# Replacements in a minibinder against Kribbella RidA

The target is the Kribbella enamine deaminase RidA, of the YjgF/YER057c/UK114 family: MTIERSNPEGLHATPGYHHVTRVQADTLVYLAGQCPLQPSGELAPGGLEGQTAQVITNILTALESAGATPDQVVRTVIYVASSDRSDLSAVWDQVNASPIAAAFTTASTLLGVAQLGFPGQLVEIDVTAAL

The starting design is a 90-residue minibinder: SFEEELRRRLAALRRRFPGFRVRVRFEDGGTLKLSIAPADAPDDDDDDDDDDGRRRRFSNYISAKTPELYKRYVRLSLDAVAPYLERLQQ

The two are predicted to dock like this:
């Protein structure tokens, strides 16, 4: 298995992710979009910051169950239900200082969206890993 | 011990990055709150919910089902702090 992360000449500098992730692997692991729900099904308290913390925990749980580690993540998409760019930056900062920070060195997308699927949901993160 | 390791690692981060405040607080329910802010930002015990596009402050809340996972997640978070702060310093 090889995972190669690169920033080619001619593309802008990035805040931690790589423009290109090239993968040769036997297995792809797709997580469902991870939502800020506790194991009980209840939305995590604490607004965007608390919800992001719960999503980070849920990603760790899902990756461990699949036998993957954050440094084997090859793709992320972050969705934030907000029209305020500072909320997007806050989530980016939080994940990059978290136990899953290695996952965000890969090809990554960060988006503000109008709404997410669960009532009160402010954040969701898609993760794909390779084994 | 893990507590001694945590103290040593926080001290090292603070020495290396004096322009930032790195705080740890043990909260109810076995949760650790790790907070990062610029050292010259207003001191604030509450989470900063204000728009701080120029200040870059936030907190992570770390918990896990077992003590072993909890320690592992705290270590992973601490490992991430130095590269992150290096990028902020340019």
């Amino acid at each position: 298995m090889t995972i190669e992360r690169s920033n080619p000449e001619g593309l802008h500098a990035t805040p931690g992710y790589h423009h290109v992730t090239r993968v040769q692997a036997d297995t792809l692991v797709y997580l469902a979009g991870q939502c800020p729900l506790q194991p009980s099904g209840e939305l995590a308290p604490g607004g965007l910051e608390g919800q992001t913390a719960q999503v980070i925990t849920n990603i760790l749980t899902a990756l461990e169950s699949a036998g993957a580690t954050p440094d084997q993540v090859v793709r992320t998409v972050i969705y934030v239900a907000s029209s305020d760019r500072s909320d997007l930056s806050a989530v980016w900062d939080q994940v990059n200082a978290s136990p899953i920070a290695a996952a965000f060195t890969t090809a990554s997308t960060l988006l503000g969206v109008a709404q997410l699927g669960f009532p009160g949901q402010l954040v969701e993160i898609d993760v794909t890993a390779a084994l | 011990s893990f507590e001694e390791e945590l103290r040593r690692r926080l001290a090292a981060l603070r020495r290396r990055f004096p322009g930032f405040r790195v705080r740890v607080r043990f909260e109810d329910g076995g949760t650790l709150k790790l907070s990062i802010a610029p050292a010259d930002a207003p001191d604030d015990d509450d989470d900063d919910d204000d728009d701080d596009g120029r200040r870059r402050r936030f907190s992570n809340y770390i918990s896990a089902k077992t003590p072993e996972l909890y320690k592992r997640y705290v270590r992973l978070s601490l490992d991430a702090v130095a590269p992150y702060l290096e990028r902020l310093q340019q």

The site spans helical target residues, including Glu49, Ala53, Leu60, Glu64, Asp93, Gln94, Asn96 and Ala97, and loop residues Gly16, Ser98 and Pro99. The binder meets it mainly through strand 3 and helix 2.

All structures and binding effects here are computed, not measured. Each trial makes one replacement in the reference, the best binder so far, which is initially the starting design.

## Trial 1: Arg87 to Ile

Q: Can Arg87 to Ile be regarded as beneficial for engaging the target?

A: No, it is predicted to be highly detrimental. On helix 2, Arg87 lies against the target's Gly16 and hydrogen-bonds to its Asn96. The variant has no reliable placement, perhaps because isoleucine lacks both the reach and the hydrogen-bond donors.

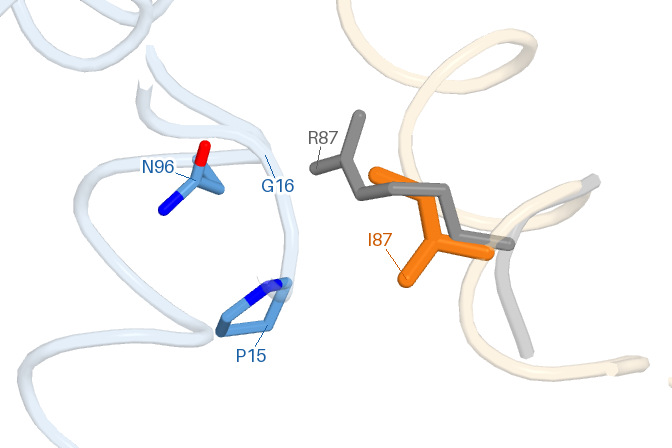
Arg87 to Ile, overlaid on the reference pose near Pro15, Gly16 and Asn96, with the old side chain gray, the new one orange and target residues blue. These views use one predicted model apiece and draw its polar contacts as dashes; the text follows the consensus of the predictions, so the two can differ.

## Trial 2: Ser59 to Asp

Q: True or false: Ser59 to Asp would boost affinity.

A: False; predicted affinity goes down. Ser59, on strand 3, makes backbone hydrogen bonds to the target's Glu49 and Gln94. With aspartate the binding arrangement becomes uncertain, possibly because its negative charge repels Glu49.

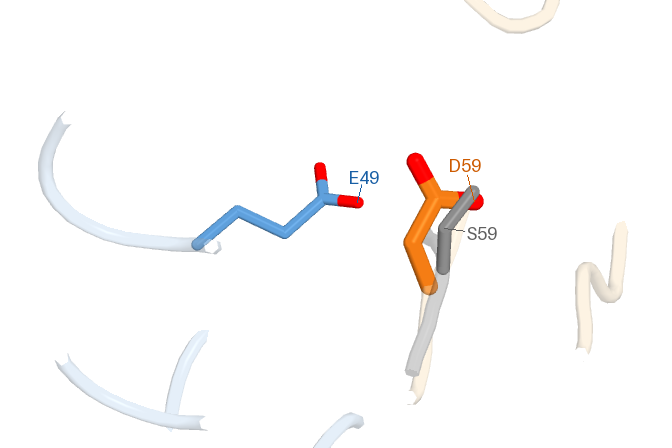
Ser59 to Asp, overlaid on the reference pose beside the target's Glu49.

## Trial 3: Leu76 to Trp

Q: Is the Leu76 to Trp variant expected to keep, gain or lose binding?

A: It is likely to gain a great deal, and it becomes the reference. From helix 2, leucine reaches only the target's Pro99, whereas tryptophan also covers Leu60, Thr69 and Pro70. The broad ring probably buries more of this largely nonpolar patch. The binder's Asn60 also gains contact with the target's Ser98.

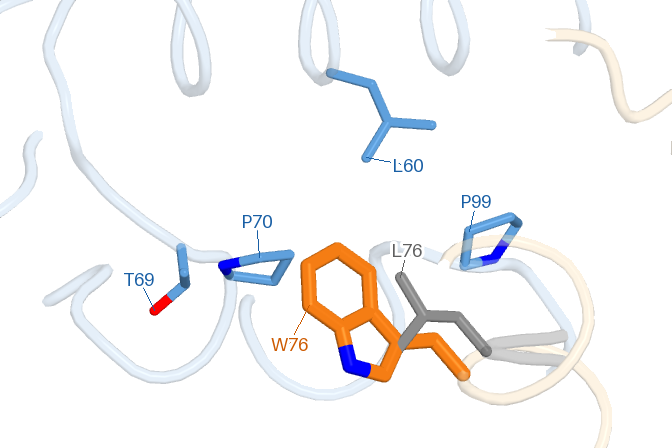
Leu76 to Trp with the target's Leu60, Thr69, Pro70 and Pro99.

## Trial 4: Ser59 to Thr

Q: Can Ser59 to Thr be considered helpful for binding?

A: No, the prediction is that it is detrimental. The backbone hydrogen bonds to the target's Glu49 and Gln94 survive, so the contacts do not explain the loss. Together with the aspartate result, it suggests little tolerance for anything larger than serine.

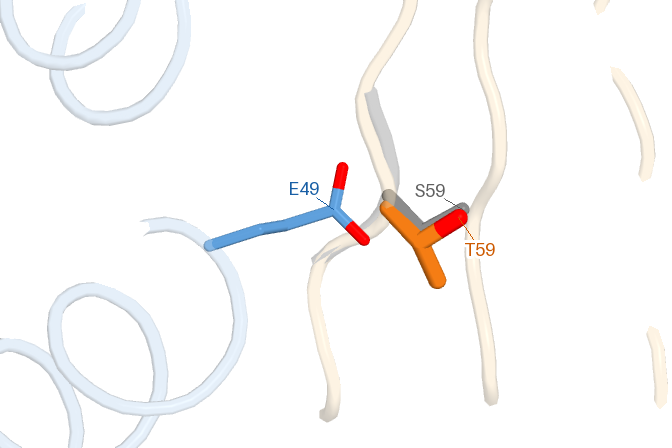
Ser59 to Thr beside the target's Glu49.

## Trial 5: Ala80 to Leu

Q: True or false: Ala80 to Leu would raise affinity.

A: False; computed affinity falls sharply. Ala80, on helix 2, rests against the target's Ala97, and the leucine variant cannot be positioned with confidence. Two facing alanines allow a close approach that a bulkier side chain probably prevents.

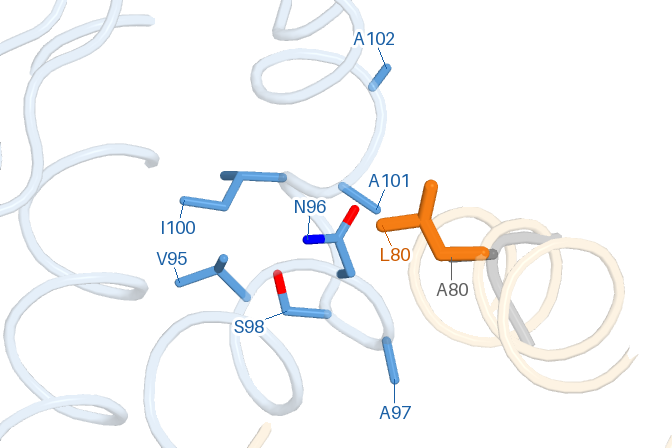
Ala80 to Leu, overlaid on the reference pose near the target's Asn96, Ala97, Ser98 and Ala101.

## Trial 6: Phe58 to Ile

Q: Should the Phe58 to Ile variant keep, gain or lose binding?

A: It is expected to keep it, and the reference is unchanged. On strand 3, Phe58 contacts the target's Asp93, Gln94 and Ala97, while isoleucine retains only Asp93. The binder's Arg56 also stops packing against Asp93. These lost contacts seem to matter little.

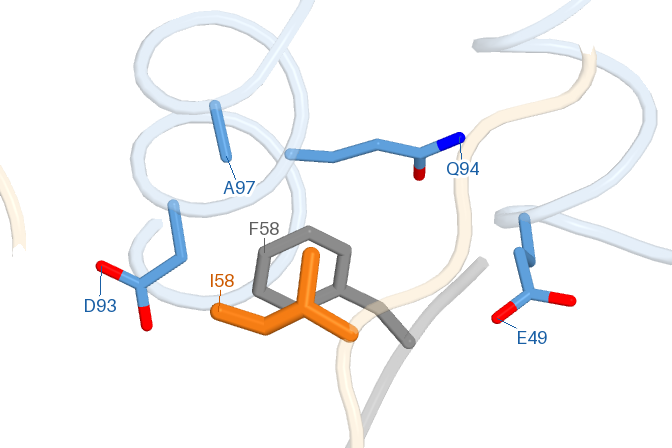
Phe58 to Ile with the target's Glu49, Asp93, Gln94 and Ala97.

## Trial 7: Tyr61 to Val

Q: Can Tyr61 to Val be regarded as beneficial for engagement?

A: No, it is modelled as detrimental. Tyr61, on strand 3, leans on the target's Ala53, but the shorter valine only grazes Ala53 and Thr57. The binder's Asn60 also loses its hydrogen bond to the target's Ala97 backbone and its contact with Ser98. The ring may therefore help seat the strand.

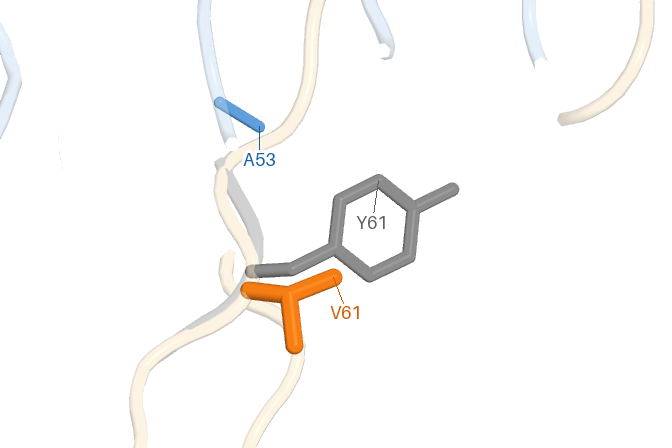
Tyr61 to Val beside the target's Ala53.

## Trial 8: Asn60 to Tyr

Q: True or false: Asn60 to Tyr would strengthen binding.

A: False; predicted affinity drops steeply. From strand 3, Asn60 hydrogen-bonds to the target's Gln94 and to the backbones of Gln94 and Ala97, and touches Ser98. No dependable pose emerges with tyrosine, whose large ring presumably cannot reproduce the compact amide's network.

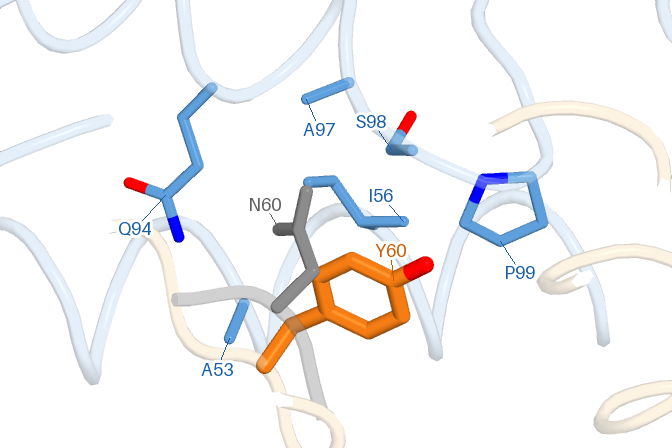
Asn60 to Tyr among the target's Ala53, Ile56, Gln94, Ala97, Ser98 and Pro99.

## Trial 9: Ile36 to Lys

Q: Is binding expected to hold, rise or fall with Ile36 to Lys?

A: It is likely to fall a long way. Ile36, on strand 2, only brushes the target's Ala97, yet lysine leaves the docking uncertain. So slight a contact hardly explains this; the charge may instead disturb the binder's own nonpolar packing.

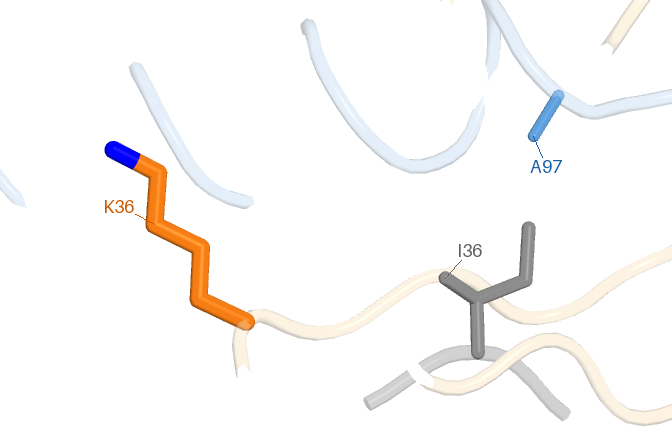
Ile36 to Lys, overlaid on the reference pose near the target's Ala97.

## Trial 10: Trp76 to Ala

Q: Can Trp76 to Ala be counted as a benefit to binding?

A: No, it is predicted to be very harmful. Without the ring spanning the target's Leu60, Thr69, Pro70 and Pro99, the binder finds no convincing position. A methyl group probably leaves that patch uncovered.

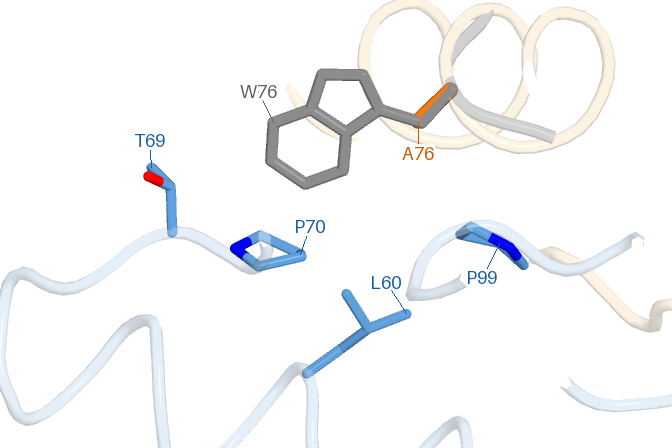
Trp76 to Ala, overlaid on the reference pose by the target's Leu60, Thr69, Pro70 and Pro99.

## Trial 11: Trp76 to Arg

Q: True or false: Trp76 to Arg would increase affinity.

A: False; modelled affinity goes far down. Arginine still reaches the target's Pro70 and Pro99 but loses Leu60 and Thr69. A new hydrogen bond from the binder's Tyr73 to the target's Glu64 does not compensate. Set beside leucine and alanine, this suggests that the patch needs a broad nonpolar face, with length alone insufficient.

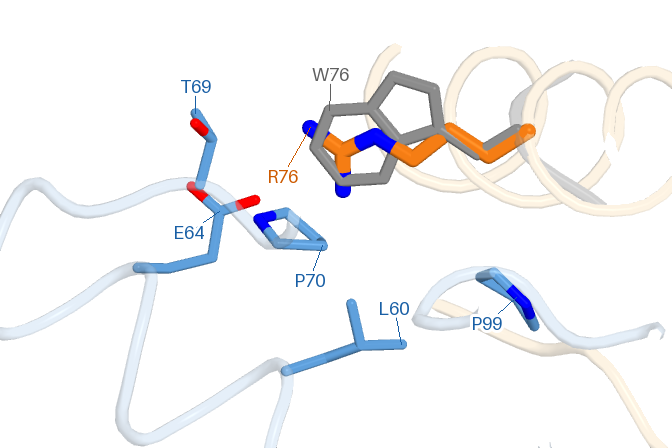
Trp76 to Arg with the target's Leu60, Glu64, Thr69, Pro70 and Pro99.

## Trial 12: Tyr73 to Ile

Q: Would the Tyr73 to Ile variant be expected to keep, gain or lose binding?

A: It is likely to lose much of it. Tyr73 sits a turn from Trp76 on helix 2 and contacts the target's Leu60 and Pro99. The isoleucine variant has no trustworthy pose, perhaps because a short, branched chain cannot replace the flat ring.

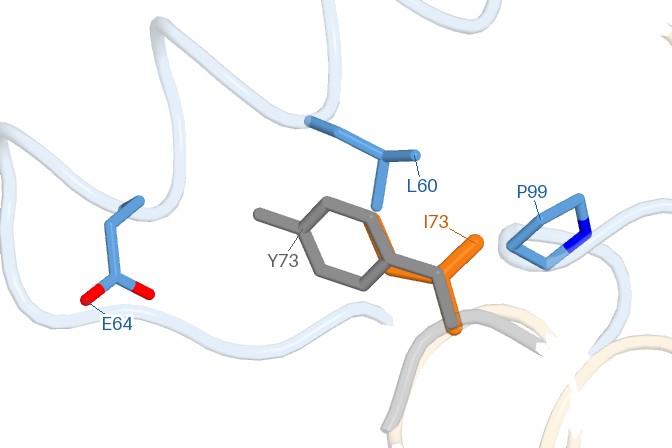
Tyr73 to Ile, overlaid on the reference pose near the target's Leu60, Glu64 and Pro99.

## Trial 13: Ser77 to Gly

Q: Can Ser77 to Gly be regarded as beneficial for engaging the target?

A: Yes, it is predicted to be beneficial, and the variant becomes the reference. Ser77, on helix 2, hydrogen-bonds to the target's Ala97 backbone and presses against Ser98 and Pro99. Glycine only skims these residues, so the contacts alone do not explain the gain. Removing the side chain may relieve crowding.

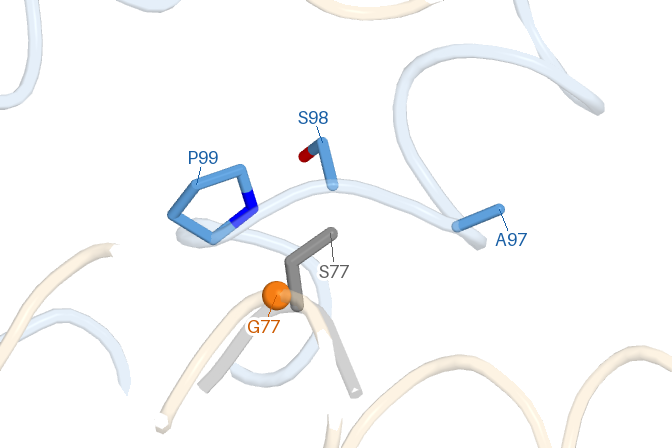
Ser77 to Gly with the target's Ala97, Ser98 and Pro99.

## Trial 14: Asn60 to His

Q: True or false: Asn60 to His would improve affinity.

A: False; computed affinity declines greatly. Histidine can form hydrogen bonds, but like tyrosine it yields no credible placement. Asparagine's bonds to the target's Gln94 and Ala97 apparently depend on its size and geometry as well as its polarity.

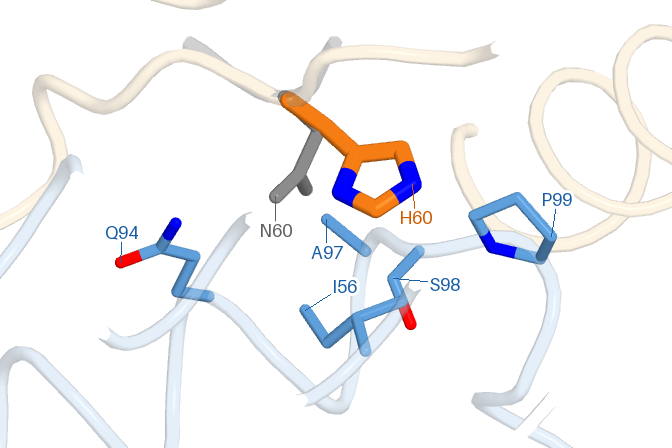
Asn60 to His among the target's Ile56, Gln94, Ala97, Ser98 and Pro99.

## Trial 15: Phe58 to Ile

Q: With Gly77 in the binder, should Phe58 to Ile keep, gain or lose binding?

A: It is again likely to keep it, and the reference retains phenylalanine. This time isoleucine contacts the target's Asp93 and Gln94, giving up only Ala97. An aromatic ring appears unnecessary here.

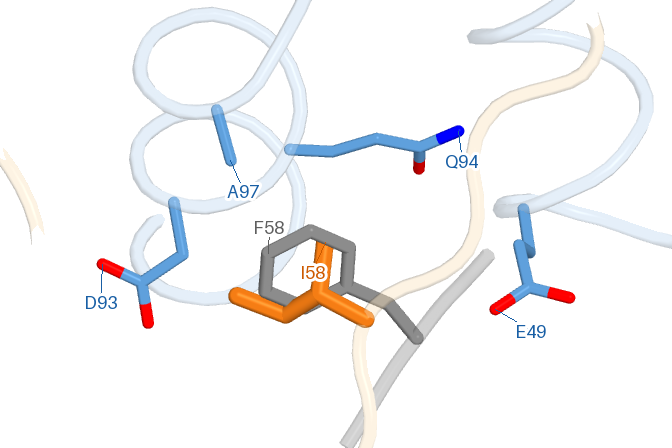
Phe58 to Ile with the target's Glu49, Asp93, Gln94 and Ala97.

## Trial 16: Asp50 to Thr

Q: Can Asp50 to Thr be considered useful for binding?

A: No, it is predicted to be inconsequential and is not carried forward. Neither residue at this binder loop position makes lasting contact with the target, which probably explains why the charge is dispensable.

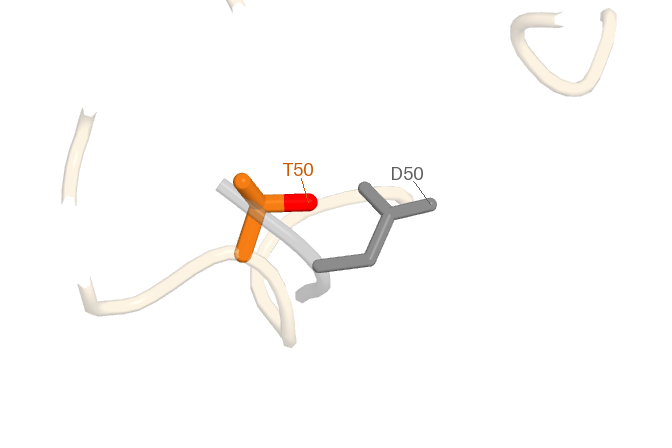
Asp50 to Thr, with no target residue close enough to draw.

## Trial 17: Glu4 to Asp

Q: True or false: Glu4 to Asp would boost affinity.

A: False; predicted affinity stays about level, and the reference stands. The replacement shortens a helix 1 side chain while preserving its charge, and neither version steadily touches the target.

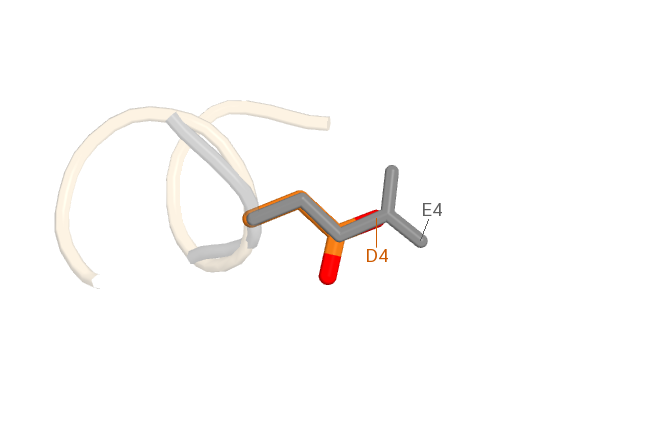
Glu4 to Asp, with no target residue near enough to show.

## The final design

The best design carries Leu76 to Trp and Ser77 to Gly: SFEEELRRRLAALRRRFPGFRVRVRFEDGGTLKLSIAPADAPDDDDDDDDDDGRRRRFSNYISAKTPELYKRYVRWGLDAVAPYLERLQQ

It is predicted to bind far better than the starting design, and its interface is modelled with confidence.

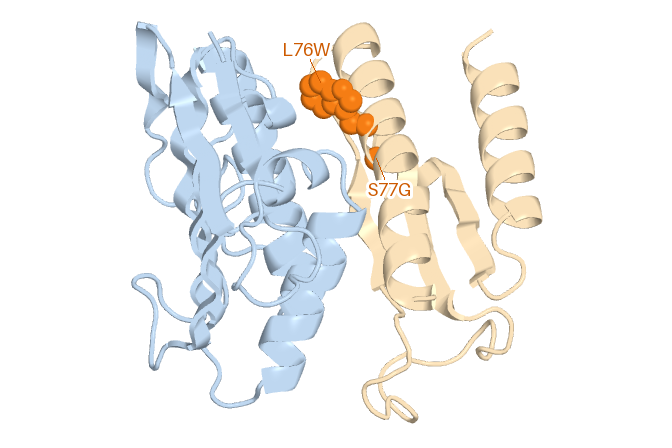
The whole final complex, with the target pale blue, the binder pale orange and side chains that differ from the start as orange spheres.

## What this target wants from a binder

On binder helix 2, the predictions favor aromatic side chains over the target's nonpolar patch: Trp76 across Leu60, Thr69, Pro70 and Pro99, and Tyr73 against Leu60. They favor minimal bulk at Gly77 and Ala80, opposite the target's Ala97, and a long hydrogen-bond donor, Arg87, reaching the target's Asn96. The binder's Arg72 forms a salt bridge with the target's Glu64, and its Tyr84 lies against Asp93, Asn96 and Ala97, but neither is varied here.

On binder strand 3, the predictions favor a small Ser59, the amide of Asn60 for hydrogen bonds to the target's Gln94 and Ala97, and the ring of Tyr61. Position 58 accepts phenylalanine or isoleucine, and the replacements at 4 and 50 make little difference.

The predictions weigh against rings at binder position 60, added bulk at 59 or 80, smaller aliphatic residues at 61, 73, 76 or 87, and positive charge at 36 or 76.